An isoleucine on a strand of bacterial SsrA-binding protein lies beneath two helices of the starting minibinder, in a nonpolar patch bordered by charged side chains. Every structure and every effect on binding reported here comes from computation rather than experiment.

Target sequence: MKVITKNRAAFHDYAIEKEYEAGLVLQGCEVKSIKTSHVNIKDSIIILDNRELWIVGMDVPLYEKTSYVLVPGYQPKGRRKILVNKKELAKLSAALDVSGTILLPLELFISKRGRIKIKLGVARLMRKVEKKQILKEKDVKRQMDREIKGMKNI

Starting binder sequence: LLDFLAMLLRMIRYVVEVAAPGDGYAQRVVDQINKVIDQVDQGTDEKIIEADVKTTIDMLENLKVSDKNYRRTLRQLVKILKRVYKRMQ

Here is the predicted structure of the unmutated complex.
């Protein structure tokens, strides 16, 4: 498994509650472009349309050796279908019904089988005050855990 | 929340620009989107941003897009924008 790119801001800006691995429907030129150039998922969004998941805004440059006669109207940030099984689609659809919940692309990677795949995060939108409180609670918990561990190592 | 709103609005702006190039109403939609993005960047009061997001949603719902794929994509992005709007309230 090889990580191509990671949405680092997602882990800082959101509460990621659950992660899913999924496939992508890609043209051959897009596979080549992803493997040979820098691809950005930072500003992309996942939508649900007609019981299908799509990533929008993932910037995949046209592979430089591609004949544009074969890909007329290529849109580098266009939508691309995400492949999930029916059971996972049902879970993701239900998660999106919860208020303040979004689905984010977390990571683009090459699987052990050599396929380009995407990791999806079910994330909760946080206001600035809520984010500070969650981060403070994490800091207190880490400090408390260290103190407990130190007492045991006497 | 507001960082996600700005990212979402930049995405919607891109889709509007590619889906309805040269359309006068689409340009007014883009101008409204830019106004809200600027408000987020400047740290404008959230109640002002919330009201202008509502206006932006109403304008987007009135935008005519002929291409089926752009129309469906925009519809789902607006749906997400409505969820952000609800969270701001």
């Amino acid at each position: 498994m090889k990580v191509i790119t990671k949405n680092r801001a997602a882990f800082h800006d959101y509460a990621i509650e659950k992660e899913y691995e999924a496939g992508l429907v890609l043209q051959g030129c897009e596979v080549k472009s992803i493997k040979t150039s820098h691809v950005n998922i930072k500003d992309s969004i996942i939508i649900l349309d007609n019981r299908e998941l799509w990533i929008v805004g993932m910037d995949v440059p046209l592979y430089e050796k591609t004949s544009y006669v074969l890909v007329p109207g290529y849109q580098p940030k266009g939508r691309r279908k995400i492949l999930v099984n029916k059971k996972e689609l049902a879970k993701l659809s239900a998660a999106l019904d919860v208020s303040g919940t979004i689905l984010l692309p977390l990571e683009l990677f090459i699987s052990k089988r050599g396929r380009i795949k995407i990791k999806l995060g079910v994330a909760r939108l946080m206001r600035k005050v809520e984010k500070k409180q969650i981060l403070k609670e994490k800091d207190v918990k880490r400090q408390m855990d260290r103190e407990i561990k130190g007492m045991k190592n006497i | 929340l507001l960082d996600f709103l700005a990212m979402l609005l930049r995405m919607i702006r891109y889709v509007v620009e590619v889906a309805a190039p040269g359309d006068g109403y689409a340009q007014r939609v883009v101008d409204q989107i830019n106004k809200v993005i600027d408000q987020v960047d400047q740290g404008t009061d959230e109640k002002i941003i919330e009201a202008d997001v509502k206006t932006t949603i109403d304008m987007l719902e009135n935008l005519k897009v002929s291409d089926k794929n752009y129309r469906r994509t925009l519809r789902q992005l607006v749906k997400i924008l409505k969820r952000v709007y609800k969270r701001m309230q």

The starting binder, which meets the target mainly through helices 1 and 4, is the current lead until a mutant outranks it.

Introducing R to D at position 72 decreases the binder's predicted affinity. In helix 4, R72 forms a salt bridge with target D49, although it also lies near the positive target R79. The mutant cannot be placed reliably, plausibly because aspartate turns the attraction to D49 into repulsion.

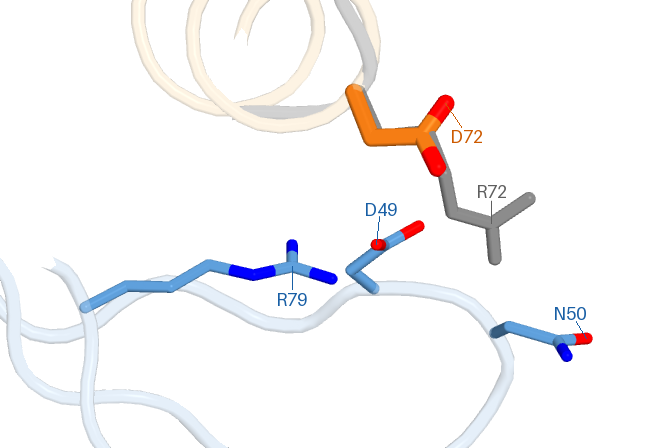
R to D at position 72, overlaid on the lead's pose, with the old side chain gray, the new one orange and target D49, N50 and R79 blue. Each close-up shows one of several predicted models, with close polar atoms joined by dashes; only those that persist from model to model count as bonds in the text.

Between the current lead and the mutant with N to Q at position 69, the better predicted binder is the lead, by far. N69, in helix 4, only grazes target R79, yet one added methylene leaves the binding mode uncertain. So light a contact does not explain the loss.

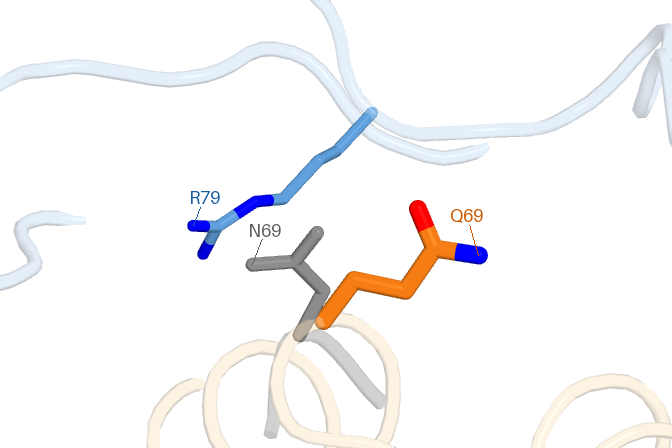
N to Q at position 69, overlaid beside target R79.

All told, the mutant with R to T at position 72 is predicted to bind more weakly. Threonine is short and neutral, so it cannot replace the salt bridge to target D49, and no dependable complex emerges. Losing the long cationic side chain appears costly even without charge reversal.

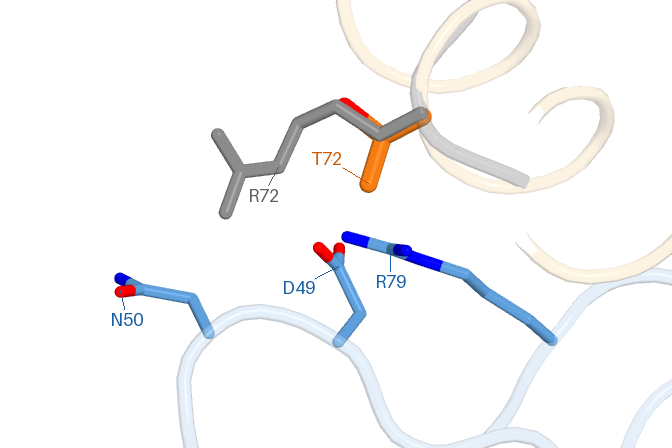
R to T at position 72, overlaid beside target D49, N50 and R79.

Introducing E to L at position 46 sharply decreases predicted affinity. E46, in helix 3, has no persistent target contact in the lead, and the mutant's placement is unresolved, so the contacts offer no explanation.

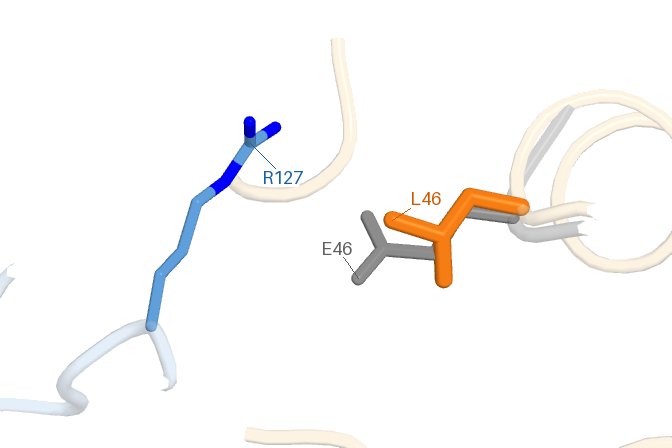
E to L at position 46, overlaid beside target R127.

With N to L at position 69, the comparison of predicted binding strongly favors the current lead. Leucine removes the amide near target R79, and the model settles on no clear arrangement. Since glutamine also fares badly, both the length and the polarity of asparagine may matter.

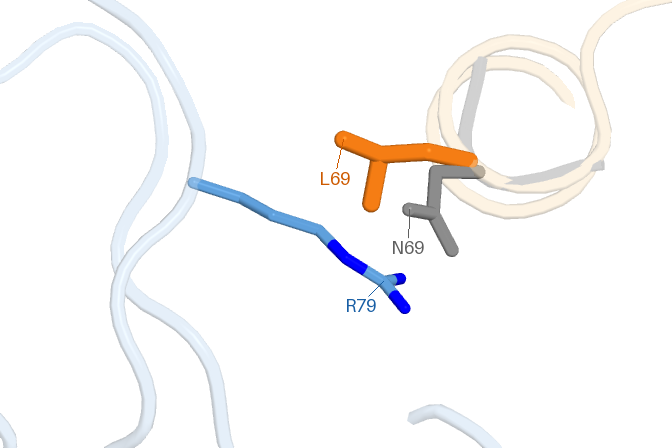
N to L at position 69, overlaid beside target R79.

The mutant with V to N at position 18 is expected to bind much more weakly. V18 only brushes target Q75, and the mutant's contacts cannot be assigned. A polar amide may disturb the packing of helix 1, though the interface itself gives little clue.

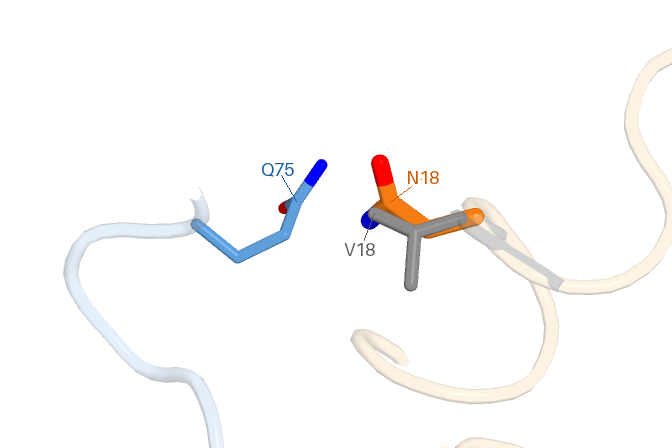
V to N at position 18, overlaid beside target Q75.

Introducing F to K at position 4 greatly decreases computed affinity. The F4 ring, early in helix 1, rests against target Y14, I102 and L125. Lysine would bring a charge into this largely nonpolar cluster, a likely reason that the mutant finds no convincing fit.

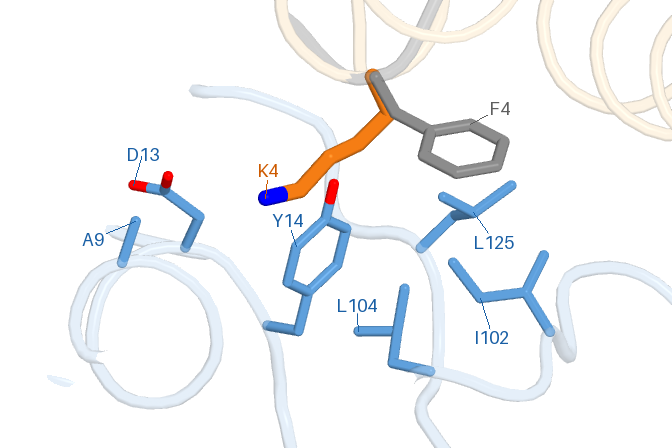
F to K at position 4, overlaid beside target Y14, I102 and L125.

Between the current lead and the mutant with R to K at position 87, the better predicted binder is the mutant. R87, late in helix 4, pairs with target E130 and makes a backbone hydrogen bond to target R127, but sits close to that residue's positive charge. Lysine keeps the salt bridge, gives up the hydrogen bond and lies against target L125. Relief of the repulsion may account for the gain, and the substitution is carried forward.

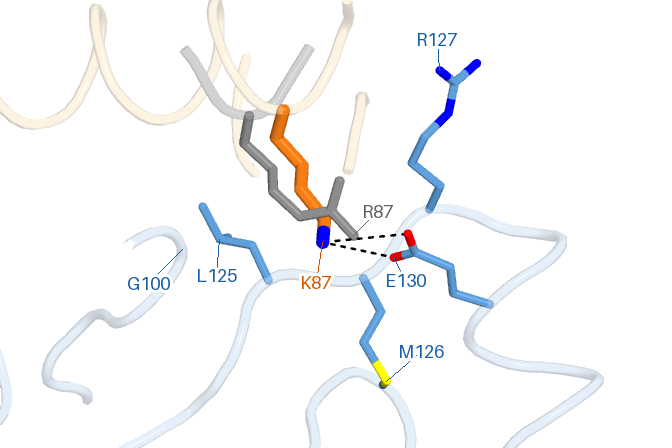
R to K at position 87, with target L125, R127 and E130.

Overall, the mutant with F to W at position 4 is predicted to bind far more weakly. F4 now fits among target Y14, I45, I102 and L125, whereas tryptophan yields no trustworthy placement. The larger ring probably overfills the space, suggesting that this site selects for size as well as nonpolar character.

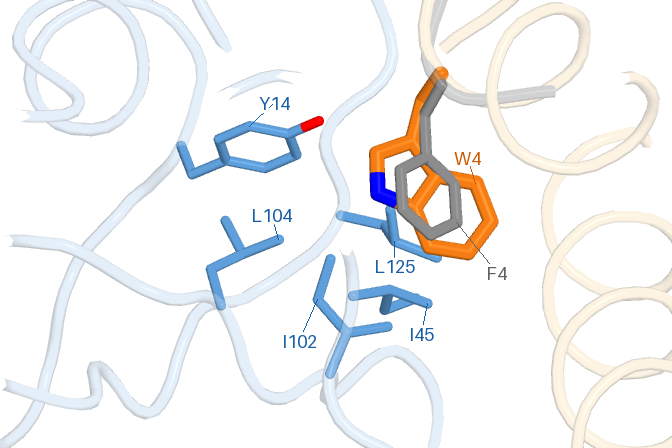
F to W at position 4, overlaid beside target Y14, I45, I102 and L125.

Introducing R to K at position 83 increases predicted affinity. From helix 4, arginine hydrogen-bonds to the target backbone at L96, V98 and T101, and lysine retains the bonds to L96 and T101. Elsewhere, binder R72 gains contact with target N50, and binder K87 with target R127. The compact amine may suit these backbone carbonyls better than a broad guanidinium does. This mutant becomes the current lead.

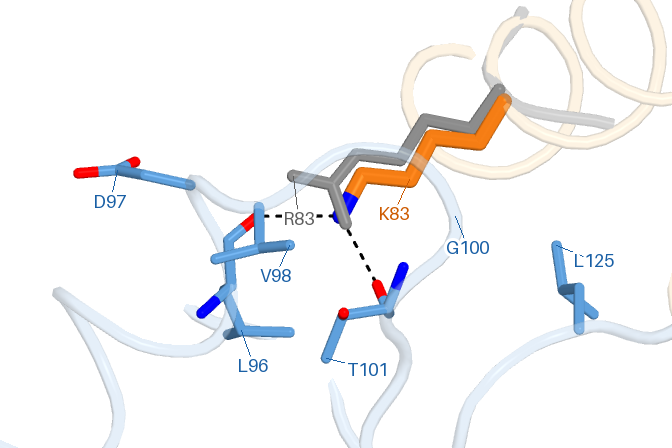
R to K at position 83, with target L96, V98 and T101.

Set against the mutant with Y to I at position 14, the current lead is much the better predicted binder. Binder Y14, in helix 1, hydrogen-bonds to target Q75 and lies along target K77. Isoleucine instead meets target D43, V56 and G57 in a different binding orientation, which suggests that the ring and hydroxyl help position the helix.

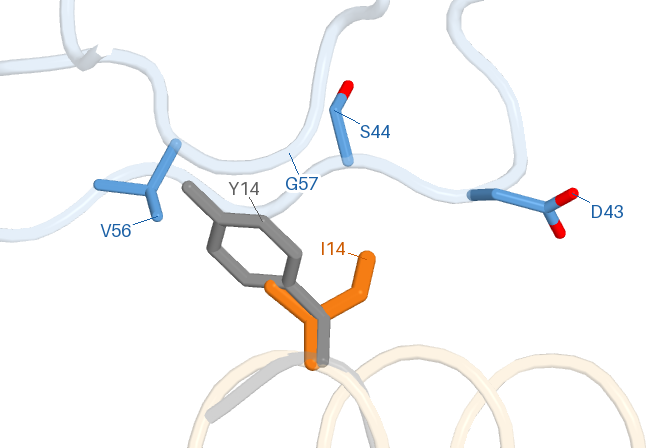
Y to I at position 14, with the lead overlaid on the mutant's pose beside target D43, V56 and G57.

The mutant with I to T at position 80 is expected to bind more weakly. I80, in helix 4, covers target I45. With threonine the binder sits differently, and the new residue touches target G100 and hydrogen-bonds to its backbone. That polar contact apparently does not repay the lost hydrophobic packing.

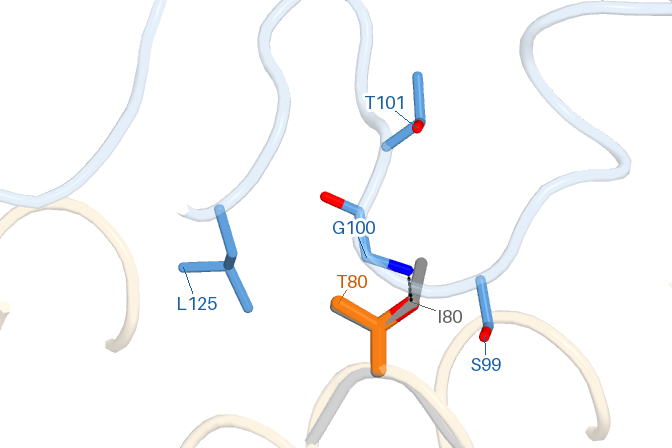
I to T at position 80, with the lead overlaid on the mutant's pose beside target S99, G100 and T101.

Introducing M to I at position 11 greatly increases predicted affinity. M11, in helix 1, contacts target S44, I45 and V56, and isoleucine keeps these partners while adding D43. Binder L1 and D3 gain backbone hydrogen bonds to target D13, although D3 also brings a like charge near it. Contacts from binder F4 to target Y14 and from binder R72 to target N50 are lost. The shorter, branched side chain may let the helix seat more snugly, and this mutant becomes the current lead.

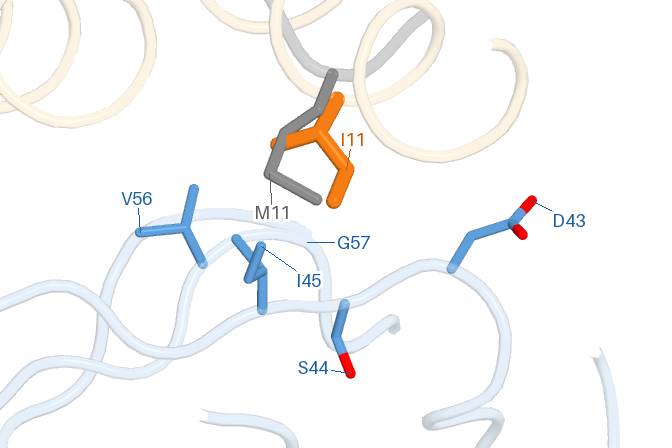
M to I at position 11, with target D43, S44, I45 and V56.

Of the current lead and the mutant with L to F at position 2, neither is clearly the better predicted binder. L2, at the start of helix 1, scarcely reaches target D13. F2 makes a backbone hydrogen bond to it, but the ring finds no partner of its own, and leucine stays.

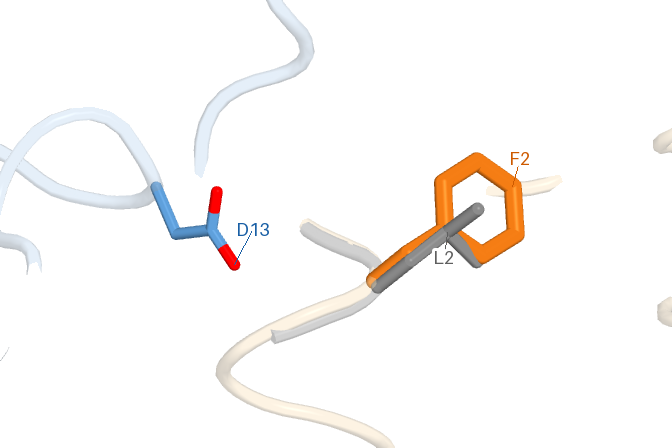
L to F at position 2, with target D13.

All told, the mutant with L to F at position 8 is predicted to bind about as well as the lead. The ring turns a marginal contact between helix 1 and target I45 into fuller packing, while binder L77 loses touch with target I47. These changes may cancel, and the substitution is not kept.

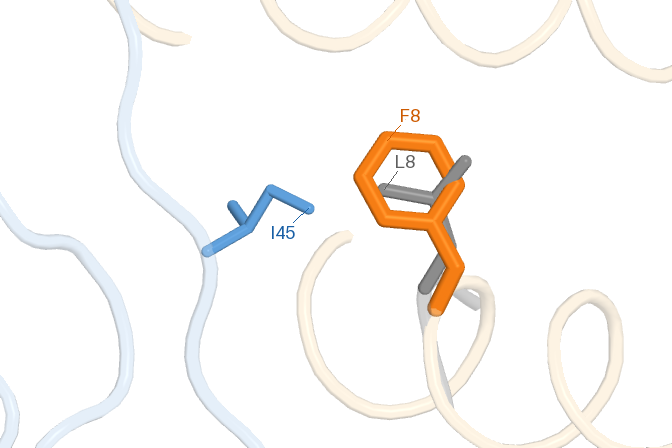
L to F at position 8, with target I45.

Introducing M to R at position 7 sharply decreases modelled affinity. M7, in helix 1, rests against target D43. Arginine does not pair with that aspartate, instead forming a salt bridge with target D13 and touching target A9 in a rearranged complex. The new ion pair seems to come at the expense of the original fit.

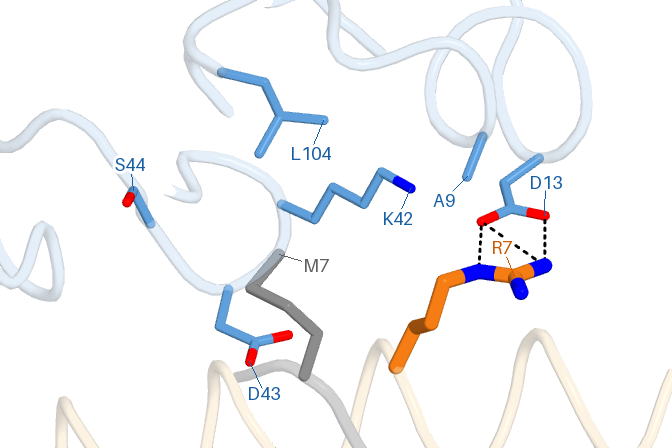
M to R at position 7, with the lead overlaid on the mutant's pose beside target A9, D13 and D43.

Between the current lead and the mutant with K to V at position 87, predicted binding favors neither. Valine trades the salt bridge to target E130 for packing against target L125, and binder F4 regains target Y14. The salt bridge thus appears replaceable, consistent with the earlier gain here arising from removal of arginine. The lead keeps K87.

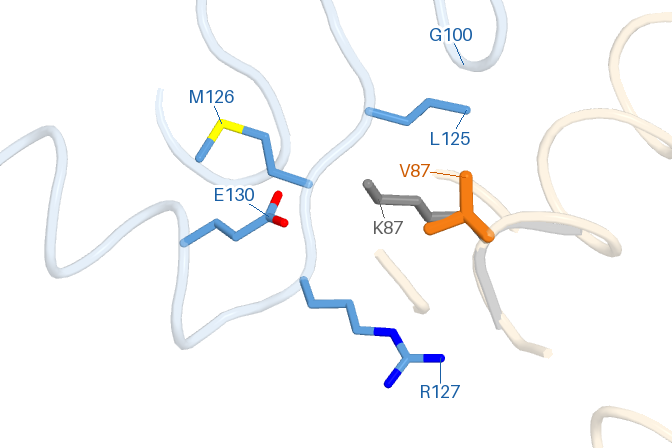
K to V at position 87, with target L125 and E130.

The best design overall combines M to I at position 11 with R to K at positions 83 and 87, and is predicted to bind far more strongly than the start. In its confidently modelled interface, binder E46 pairs with target R127 and binder N69 hydrogen-bonds to target R79, which may help explain their sensitivity to substitution.

Final binder sequence: LLDFLAMLLRIIRYVVEVAAPGDGYAQRVVDQINKVIDQVDQGTDEKIIEADVKTTIDMLENLKVSDKNYRRTLRQLVKILKKVYKKMQ

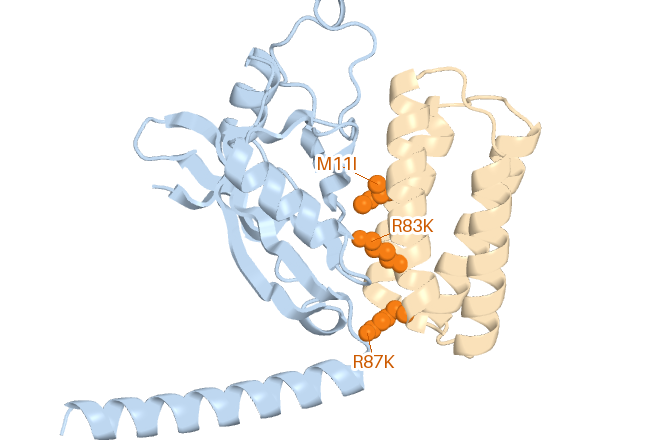
The final complex, with the target pale blue, the binder pale orange and side chains that differ from the start as orange spheres.

For this target, the predictions favor closely fitted nonpolar side chains around target I45, V56, I102 and L125, supplied by binder F4, I11 and I80. Around that core they favor binder M7 against target D43, Y14 at target Q75, N69 at target R79, R72 at target D49 and K83 at the backbone of target L96 and T101, with binder V18 and E46 retained. Position 87 accepts lysine or valine, and positions 2 and 8 accept leucine or phenylalanine. The predictions disfavor positive charge at positions 4 and 7, a larger ring at 4, a small polar residue at 80, and loss of the polar anchors at 14, 69 and 72.